User: The target is a bacterial HigA-family addiction module antidote protein.

Target sequence: MIPEFAGTAESVSRDEGLYRPHPGDVFKRRCLSKSRLKQPEIAALMGISPKHLSRFINGHVSVQIELARKLESVTNISAAAWLNYQNAYDLYKTSSSKPAKQLIYG

Starting antibody Fv, heavy (HC) and light (LC) chains, each numbered sequentially: VH: QVKLVQSGAEVKKPGASVKVSCKASGYTFTDYFIAWVRQAPGQGLEWIGEIHPANGLANYAQKFQGRATMTADTSTSTVYMELSSLRSEDTAVYYCARLNLYILALDVWGQGTTVTVSS VL: DIQMTQSPSSLSASVGDRVTITCQASQDISKYLNWYQQKPGKAPKLLIYYANNLLSGVPSRFSGSGSGTDYTFTISSLQPEDIATYYCQQDDELPLTFGGGTKVEIK

Computed backbone of the complex, before any changes:
């Protein structure tokens, strides 16, 4: 196979520096707003402590695979979506200002 | 590409119901919410409510509670909004719009469905 | 419900002018404030989210600012294609609410 020349790292535009809410904020604003249950009851259904749930909602806990599956189980938003919200947030919080000098291909 | 395509214009008499459809394509339908927003002639935008298609749960603005019903059909990637007991003041363009949970904003809008309520 | 007071309701300006639209929320909305453009006969189009984040593909002459209850939308150099009505919308709590709109015209 012949690799296609991709040019410099600057040839691809990305919006990683734009605001992305923490997944906990998404959960609070759009999932909790539709919930008949209180946070301690939700935590129990998820198999986590109410403190852990509160810390997630307040942006102090990142979504990893186990938490993503638990969020899916109570929201029916896919675990993949929760992980993607976390990745988007992480890239927003840690965006780089130094593009690579060249791509590795060649 | 992400698209929302709505059903065609409706003319109804007072007291009737109308059901508007919104077909989504180009994205994972169950991972986003759909909002409904209307605009009376010459007026501003008014949020009716939103639905989570994956579970069929909705929130309605108080003004529409009891008259508006939102449903979703995941097999056709389509949401519906039904408004009952129509009055002349319900004459408006009805929009569906996707709530982008990555940014908490309505990022893609349908083309609008004109509903006219007249005797 | 959060009330959004948008001003002015209409304005007329020349091509190249700086245009400023304001939006005031009845309570702190923590920058969860979006701006939409609606051209005649068309659906609204998202321009700015979270007060000052420009959506990809939106011209850089558009900008937003603000925090707390007071938000501003600016067109740095008005163009003929910017004739539209602009709406702010809070996304801090349900029900979502819109400002009354600002109709922008070229004189």
């Amino acid at each position: 196979m012949i690799p296609e020349f991709a040019g410099t790292a600057e040839s691809v535009s990305r919006d990683e520096g734009l605001y992305r809410p923490h997944p906990g904020d998404v959960f609070k604003r759009r999932c909790l707003s539709k919930s008949r249950l209180k946070q301690p009851e939700i935590a129990a259904l998820m198999g986590i402590s109410p403190k852990h749930l509160s810390r997630f909602i307040n942006g102090h806990v990142s979504v990893q695979i186990e938490l993503a599956r638990k969020l899916e189980s109570v929201t029916n938003i896919s675990a993949a979506a929760w992980l993607n919200y976390q990745n988007a947030y992480d890239l927003y919080k840690t965006s780089s200002s130094k593009p690579a000098k060249q791509l590795i291909y060649g | 590409q992400v698209k929302l395509v709505q059903s065609g214009a409706e003319v109804k008499k007072p007291g009737a119901s109308v059901k508007v459809s919104c077909k989504a394509s180009g994205y994972t339908f169950t991972d986003y919410f759909i909002a409904w927003v209307r605009q009376a002639p010459g007026q501003g935008l008014e949020w009716i409510g939103e639905i989570h298609p994956a579970n069929g749960l909705a929130n309605y603005a108080q003004k529409f509670q009891g008259r508006a019903t939102m449903t979703a059909d995941t097999s056709t990637s389509t949401v519906y909004m039904e408004l009952s007991s129509l009055r002349s003041e319900d004459t408006a363009v009805y929009y569906c719009a996707r709530l982008n949970l990555y940014i908490l904003a309505l990022d893609v809008w349908g083309q609008g469905t004109t509903v006219t309520v007249s005797s | 419900d959060i009330q959004m007071t948008q001003s002015p309701s209409s304005l007329s300006a020349s091509v190249g002018d700086r245009v400023t639209i304001t939006c005031q929320a009845s309570q702190d909305i923590s920058k969860y404030l979006n701006w939409y453009q609606q051209k005649p006969g068309k659906a609204p189009k998202l321009l700015i989210y979270y007060a000052n984040n420009l959506l990809s593909g939106v011209p850089s002459r558009f900008s937003g600012s603000g925090s707390g209850t007071d938000y501003t939308f600016t067109i740095s150099s008005l163009q003929p294609e910017d004739i539209a009505t602009y709406y702010c919308q809070q996304d801090d709590e349900l029900p979502l609410t819109f400002g009354g709109g600002t109709k922008v015209e070229i004189k």

Advisor: All structures and binding outcomes here are predicted, not measured.

User: The first mutant combines HC F33R and L99W with LC N53L and L96W. HC Phe33, HC Leu99 and, faintly, LC Leu96 touch target Arg30, while LC Asn53 hydrogen-bonds to target Tyr19's backbone. What happens?

Advisor: Predicted binding is greatly reduced, and no reliable pose emerges. Added charge and bulk around target Arg30 may be responsible, but the four replacements cannot be separated.

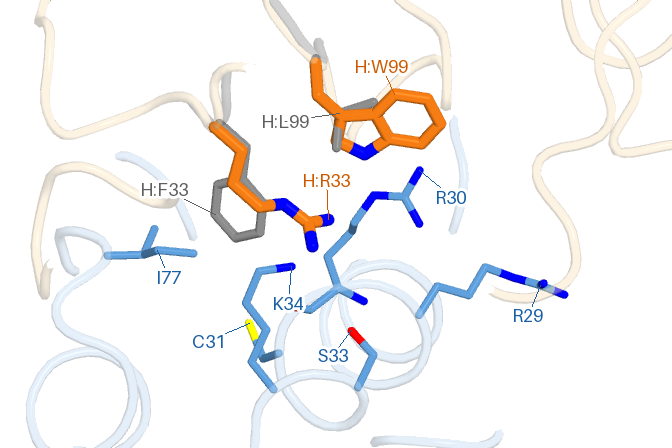
HC F33R and L99W overlaid on the earlier pose near target Arg30 and Lys34, with old side chains gray, new ones orange and target residues blue. Each close-up shows one of several predicted models, with close polar atoms joined by dashes; some don't hold up in repeat predictions, and the text doesn't count them.

User: What about HC L99D with LC D91Q? In the CDR3 loops, HC Leu99 rests against target Arg30 and LC Asp91 forms a salt bridge with it.

Advisor: The modelled interface improves, making this the incumbent. HC Asp99 takes over the salt bridge, while LC Gln91 lies against the arginine. The negative charge may be better placed on HC.

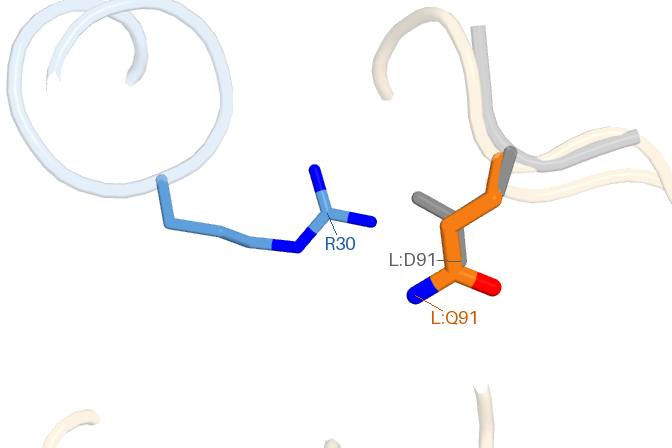
LC D91Q beside target Arg30.

User: And HC D107G with LC Y32L? HC Asp107 grazes target Thr8 and Ala9. LC Tyr32, in CDR1, hydrogen-bonds to target Tyr19 and Asp25 and touches Arg29.

Advisor: This ranks far lower. LC Leu32 keeps only the target Arg29 contact, and HC Gly107 brushes target Glu10. Lost hydrogen bonds or a more flexible HC CDR3 could contribute.

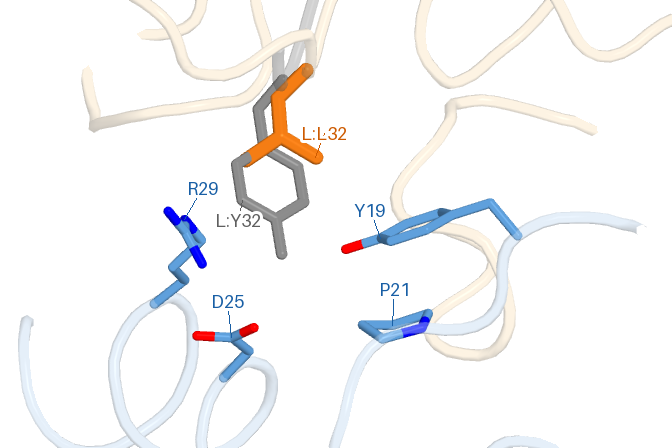
LC Y32L near target Tyr19, Asp25 and Arg29.

User: Suppose HC takes Y32L and D107E. HC Tyr32 leans on target Glu10, and HC Asp107 makes only glancing contacts.

Advisor: The modelled interaction gets weaker. HC Leu32 merely skims target Tyr85, and HC Glu107 has no steady partner. Losing the ring's packing may matter.

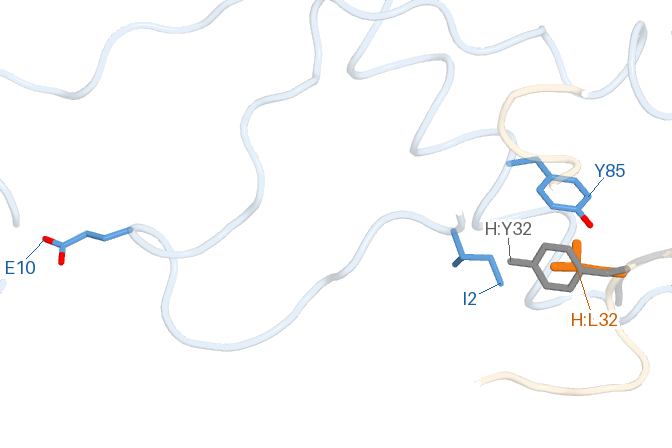
HC Y32L near target Glu10 and Tyr85.

User: How about HC L104I with LC Y50P? HC Leu104 contacts target Pro21 and Arg30, and LC Tyr50 sits against target Tyr19.

Advisor: The mutant is far inferior by the score, with no dependable pose. Proline may distort LC CDR2, or isoleucine's branching may fit poorly.

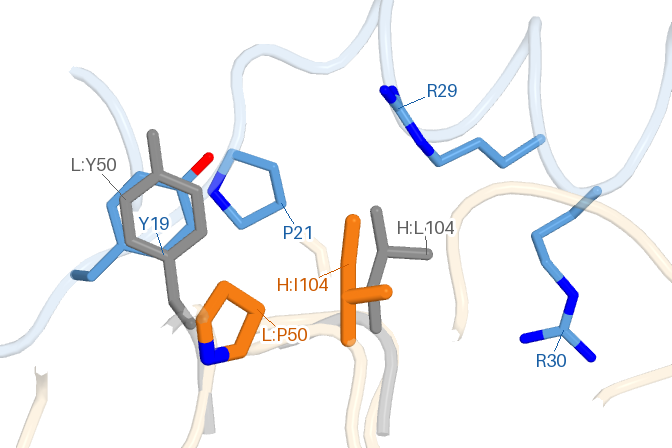
HC L104I and LC Y50P near target Tyr19, Pro21 and Arg30.

User: Next come HC A54R and I103M. HC Ala54, in CDR2, touches target Asn76 and hydrogen-bonds to it through its backbone. HC Ile103 meets target Arg20.

Advisor: Predicted binding is improved, and both replacements carry forward. HC Arg54 adds a salt bridge to target Glu72 and contact with Ser78, whereas HC Met103 hardly touches the target. The arginine's reach is a plausible, though not isolated, cause.

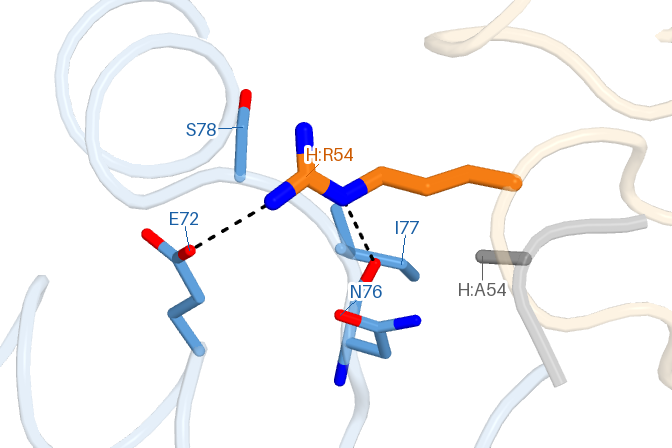
HC A54R with target Glu72, Asn76 and Ser78.

User: What do HC D99N and LC D92M do? These aspartates pair with target Arg30 and Arg29, respectively.

Advisor: The modelled interface deteriorates sharply. Both salt bridges vanish, although LC Met92 still lies against target Arg29. This basic patch probably needs opposing charge.

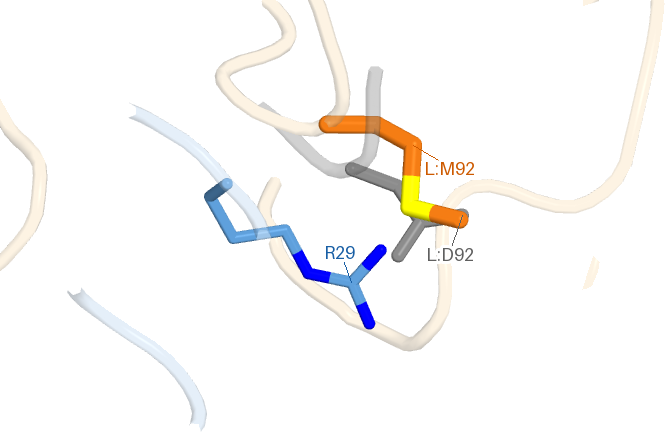
LC D92M beside target Arg29.

User: And HC D31I with LC Q91Y? HC Asp31 now only grazes target Ser78, Ala81 and Tyr85, while LC Gln91 grazes target Arg29 and Arg30.

Advisor: It ranks lower. LC Tyr91 hydrogen-bonds to target Arg30, but the binder shifts and HC CDR2 loses contacts with target Thr75 and Asn76. The local gain seems to cost grip elsewhere.

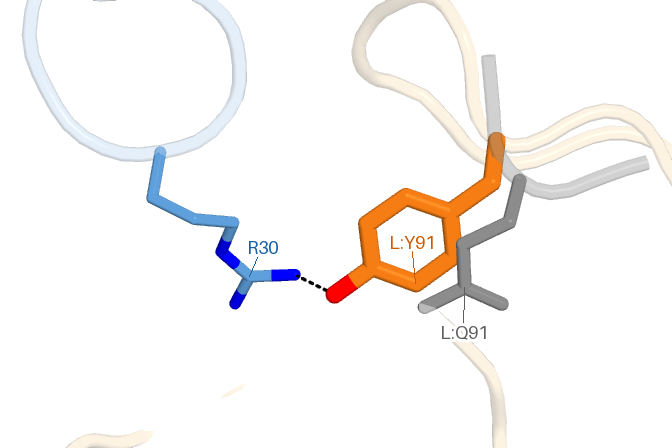
LC Q91Y beside target Arg30.

User: Consider HC Y27R with LC L54F. HC Tyr27 has no steady target contact, and LC Leu54 just brushes target Leu18.

Advisor: Predicted binding is essentially unchanged, so the incumbent stays. Neither replacement gains a contact, probably because both are peripheral.

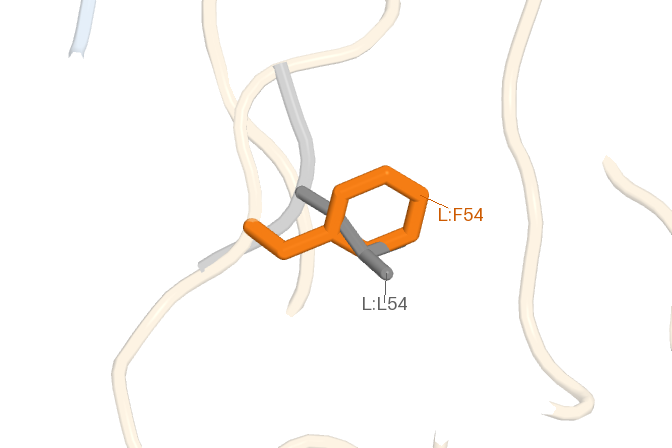
LC L54F, with no target residue close enough to draw.

User: What of HC L57E and Y102F plus LC Y32S and Y50L? HC Leu57 touches target Lys34, and HC Tyr102 touches target Asn84, Tyr85 and Ala88. Both LC tyrosines contact target Tyr19.

Advisor: The modelled interaction gets much weaker. HC Phe102 and LC Leu50 keep their predecessors' partners, but HC Glu57 loses contact, LC Ser32 lacks the tyrosine's hydrogen bonds, and the pose moves. No single cause stands out.

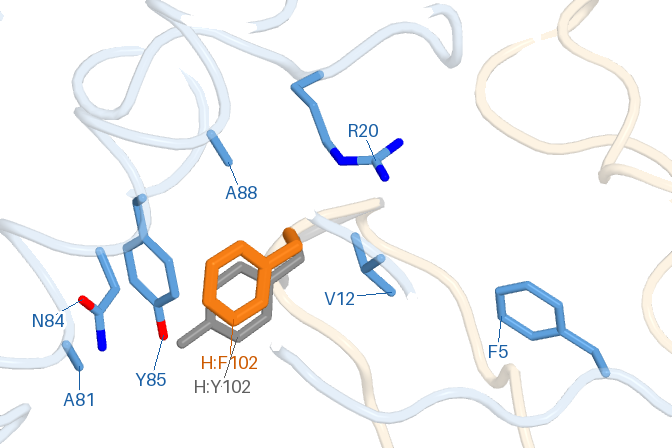
HC Y102F near target Asn84, Tyr85 and Ala88.

User: How do HC D31Y and R54A fare? HC Asp31 makes slight contacts, while HC Arg54 engages target Glu72, Asn76 and Ser78.

Advisor: They are inferior by the score. In a shifted pose, HC Tyr31 reaches target Ala81, but HC Ala54 retains only its backbone bond to target Asn76. That again suggests the arginine helps.

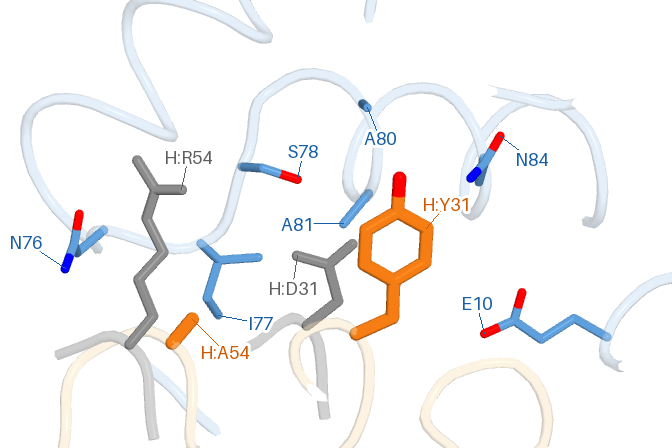
HC D31Y and R54A near target Asn76, Ser78 and Ala81.

User: Take HC G26Y and L101W with LC Y32A and N53T. HC Gly26 has no steady partner, and HC Leu101, in CDR3, touches target Val26, Arg30 and Tyr85. Both LC residues hydrogen-bond to target Tyr19.

Advisor: This ranks higher and becomes the incumbent. HC Trp101 additionally reaches target Cys31 and Ile77, plausibly filling a hydrophobic pocket better. The LC residues lose those hydrogen bonds, but the pose shifts and the LC CDR1 backbone bonds to target Arg29. LC Tyr32 is therefore dispensable in this combination.

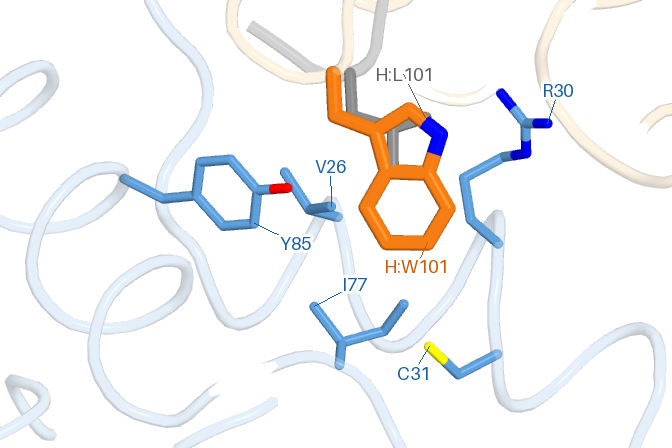
HC L101W among target Val26, Arg30, Cys31, Ile77 and Tyr85.

User: What about HC F33W and Y102F? HC Phe33 rests on target Ile77, and HC Tyr102 on target Asn84, Tyr85 and Ala88.

Advisor: Predicted binding is reduced. Both rings keep their partners, though the pose moves and HC Glu50 loses its salt bridge to target Arg30. The contacts offer no clear explanation.

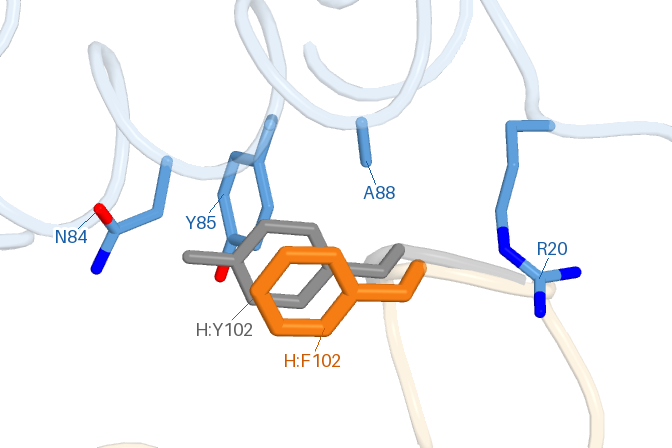
HC Y102F beside target Asn84, Tyr85 and Ala88.

User: And HC N59F with LC Y50H? In the CDR2 loops, HC Asn59 touches target Lys34 and LC Tyr50 touches target Tyr19.

Advisor: The modelled interface improves, and both are kept. Their partners stay the same, but the binder resettles: HC Tyr60's backbone bonds to target Lys34, and LC Gln91's to target Arg30. The HC Glu50 salt bridge disappears here too. Phenylalanine may suit the lysine's hydrocarbon stem.

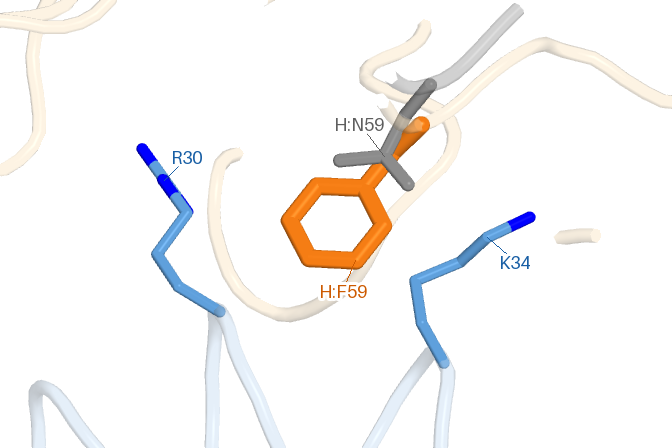
HC N59F near target Arg30 and Lys34.

User: What happens with LC Q91R and L94V? LC Gln91 has that backbone bond, and LC Leu94 contacts target Arg30, Ser33 and Lys34.

Advisor: The mutant ranks far lower. LC Arg91 puts positive charge beside target Arg30, suggesting repulsion, while the shorter LC Val94 no longer reaches that arginine.

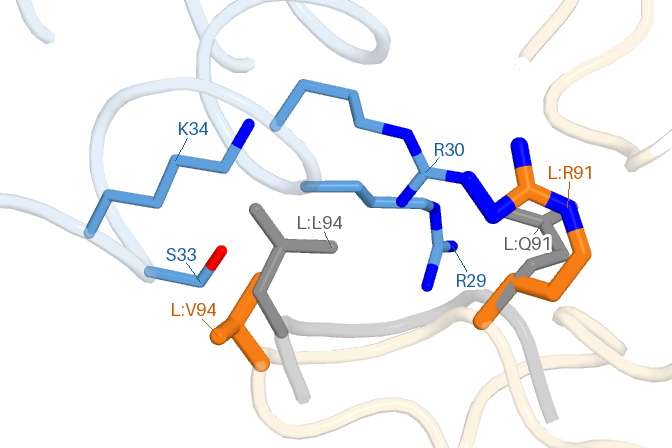
LC L94V and Q91R near target Arg29, Arg30, Ser33 and Lys34.

User: Which design is best overall?

Advisor: The incumbent carrying HC G26Y, A54R, N59F, L99D, L101W and I103M with LC Y32A, Y50H, N53T and D91Q. It ranks far above the start, with a confidently predicted interface.

Final sequence: VH: QVKLVQSGAEVKKPGASVKVSCKASYYTFTDYFIAWVRQAPGQGLEWIGEIHPRNGLAFYAQKFQGRATMTADTSTSTVYMELSSLRSEDTAVYYCARDNWYMLALDVWGQGTTVTVSS VL: DIQMTQSPSSLSASVGDRVTITCQASQDISKALNWYQQKPGKAPKLLIYHANTLLSGVPSRFSGSGSGTDYTFTISSLQPEDIATYYCQQQDELPLTFGGGTKVEIK

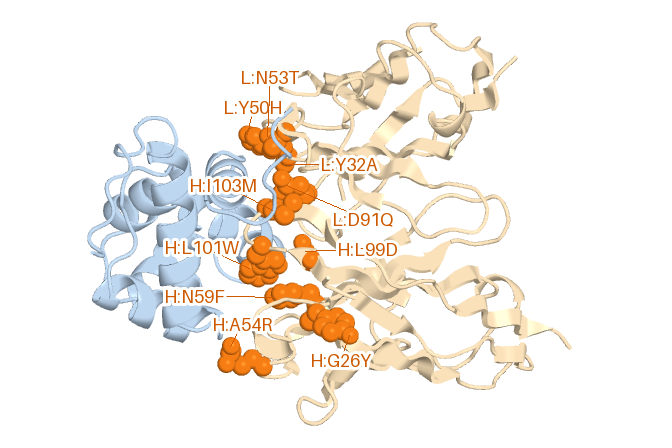
The final complex, with target pale blue, binder pale orange and changed side chains as orange spheres.

User: What does this target want from a binder?

Advisor: The predictions favor acids at HC 99 and LC 92, facing target Arg30 and Arg29. They favor tryptophan at HC 101 among target Val26, Cys31, Ile77 and Tyr85, flanked by HC Tyr102 and Leu104. HC Phe59 and LC Leu94 cover target Lys34, while LC Tyr49, His50 and Thr53 meet target Tyr19. Arginine appears useful at HC 54, although its salt bridge is not evident in the final model.

They disfavor positive charge near target Arg30, neutralizing both acids, and possibly proline at LC 50. Since replacements always came in groups, these individual preferences remain inferences.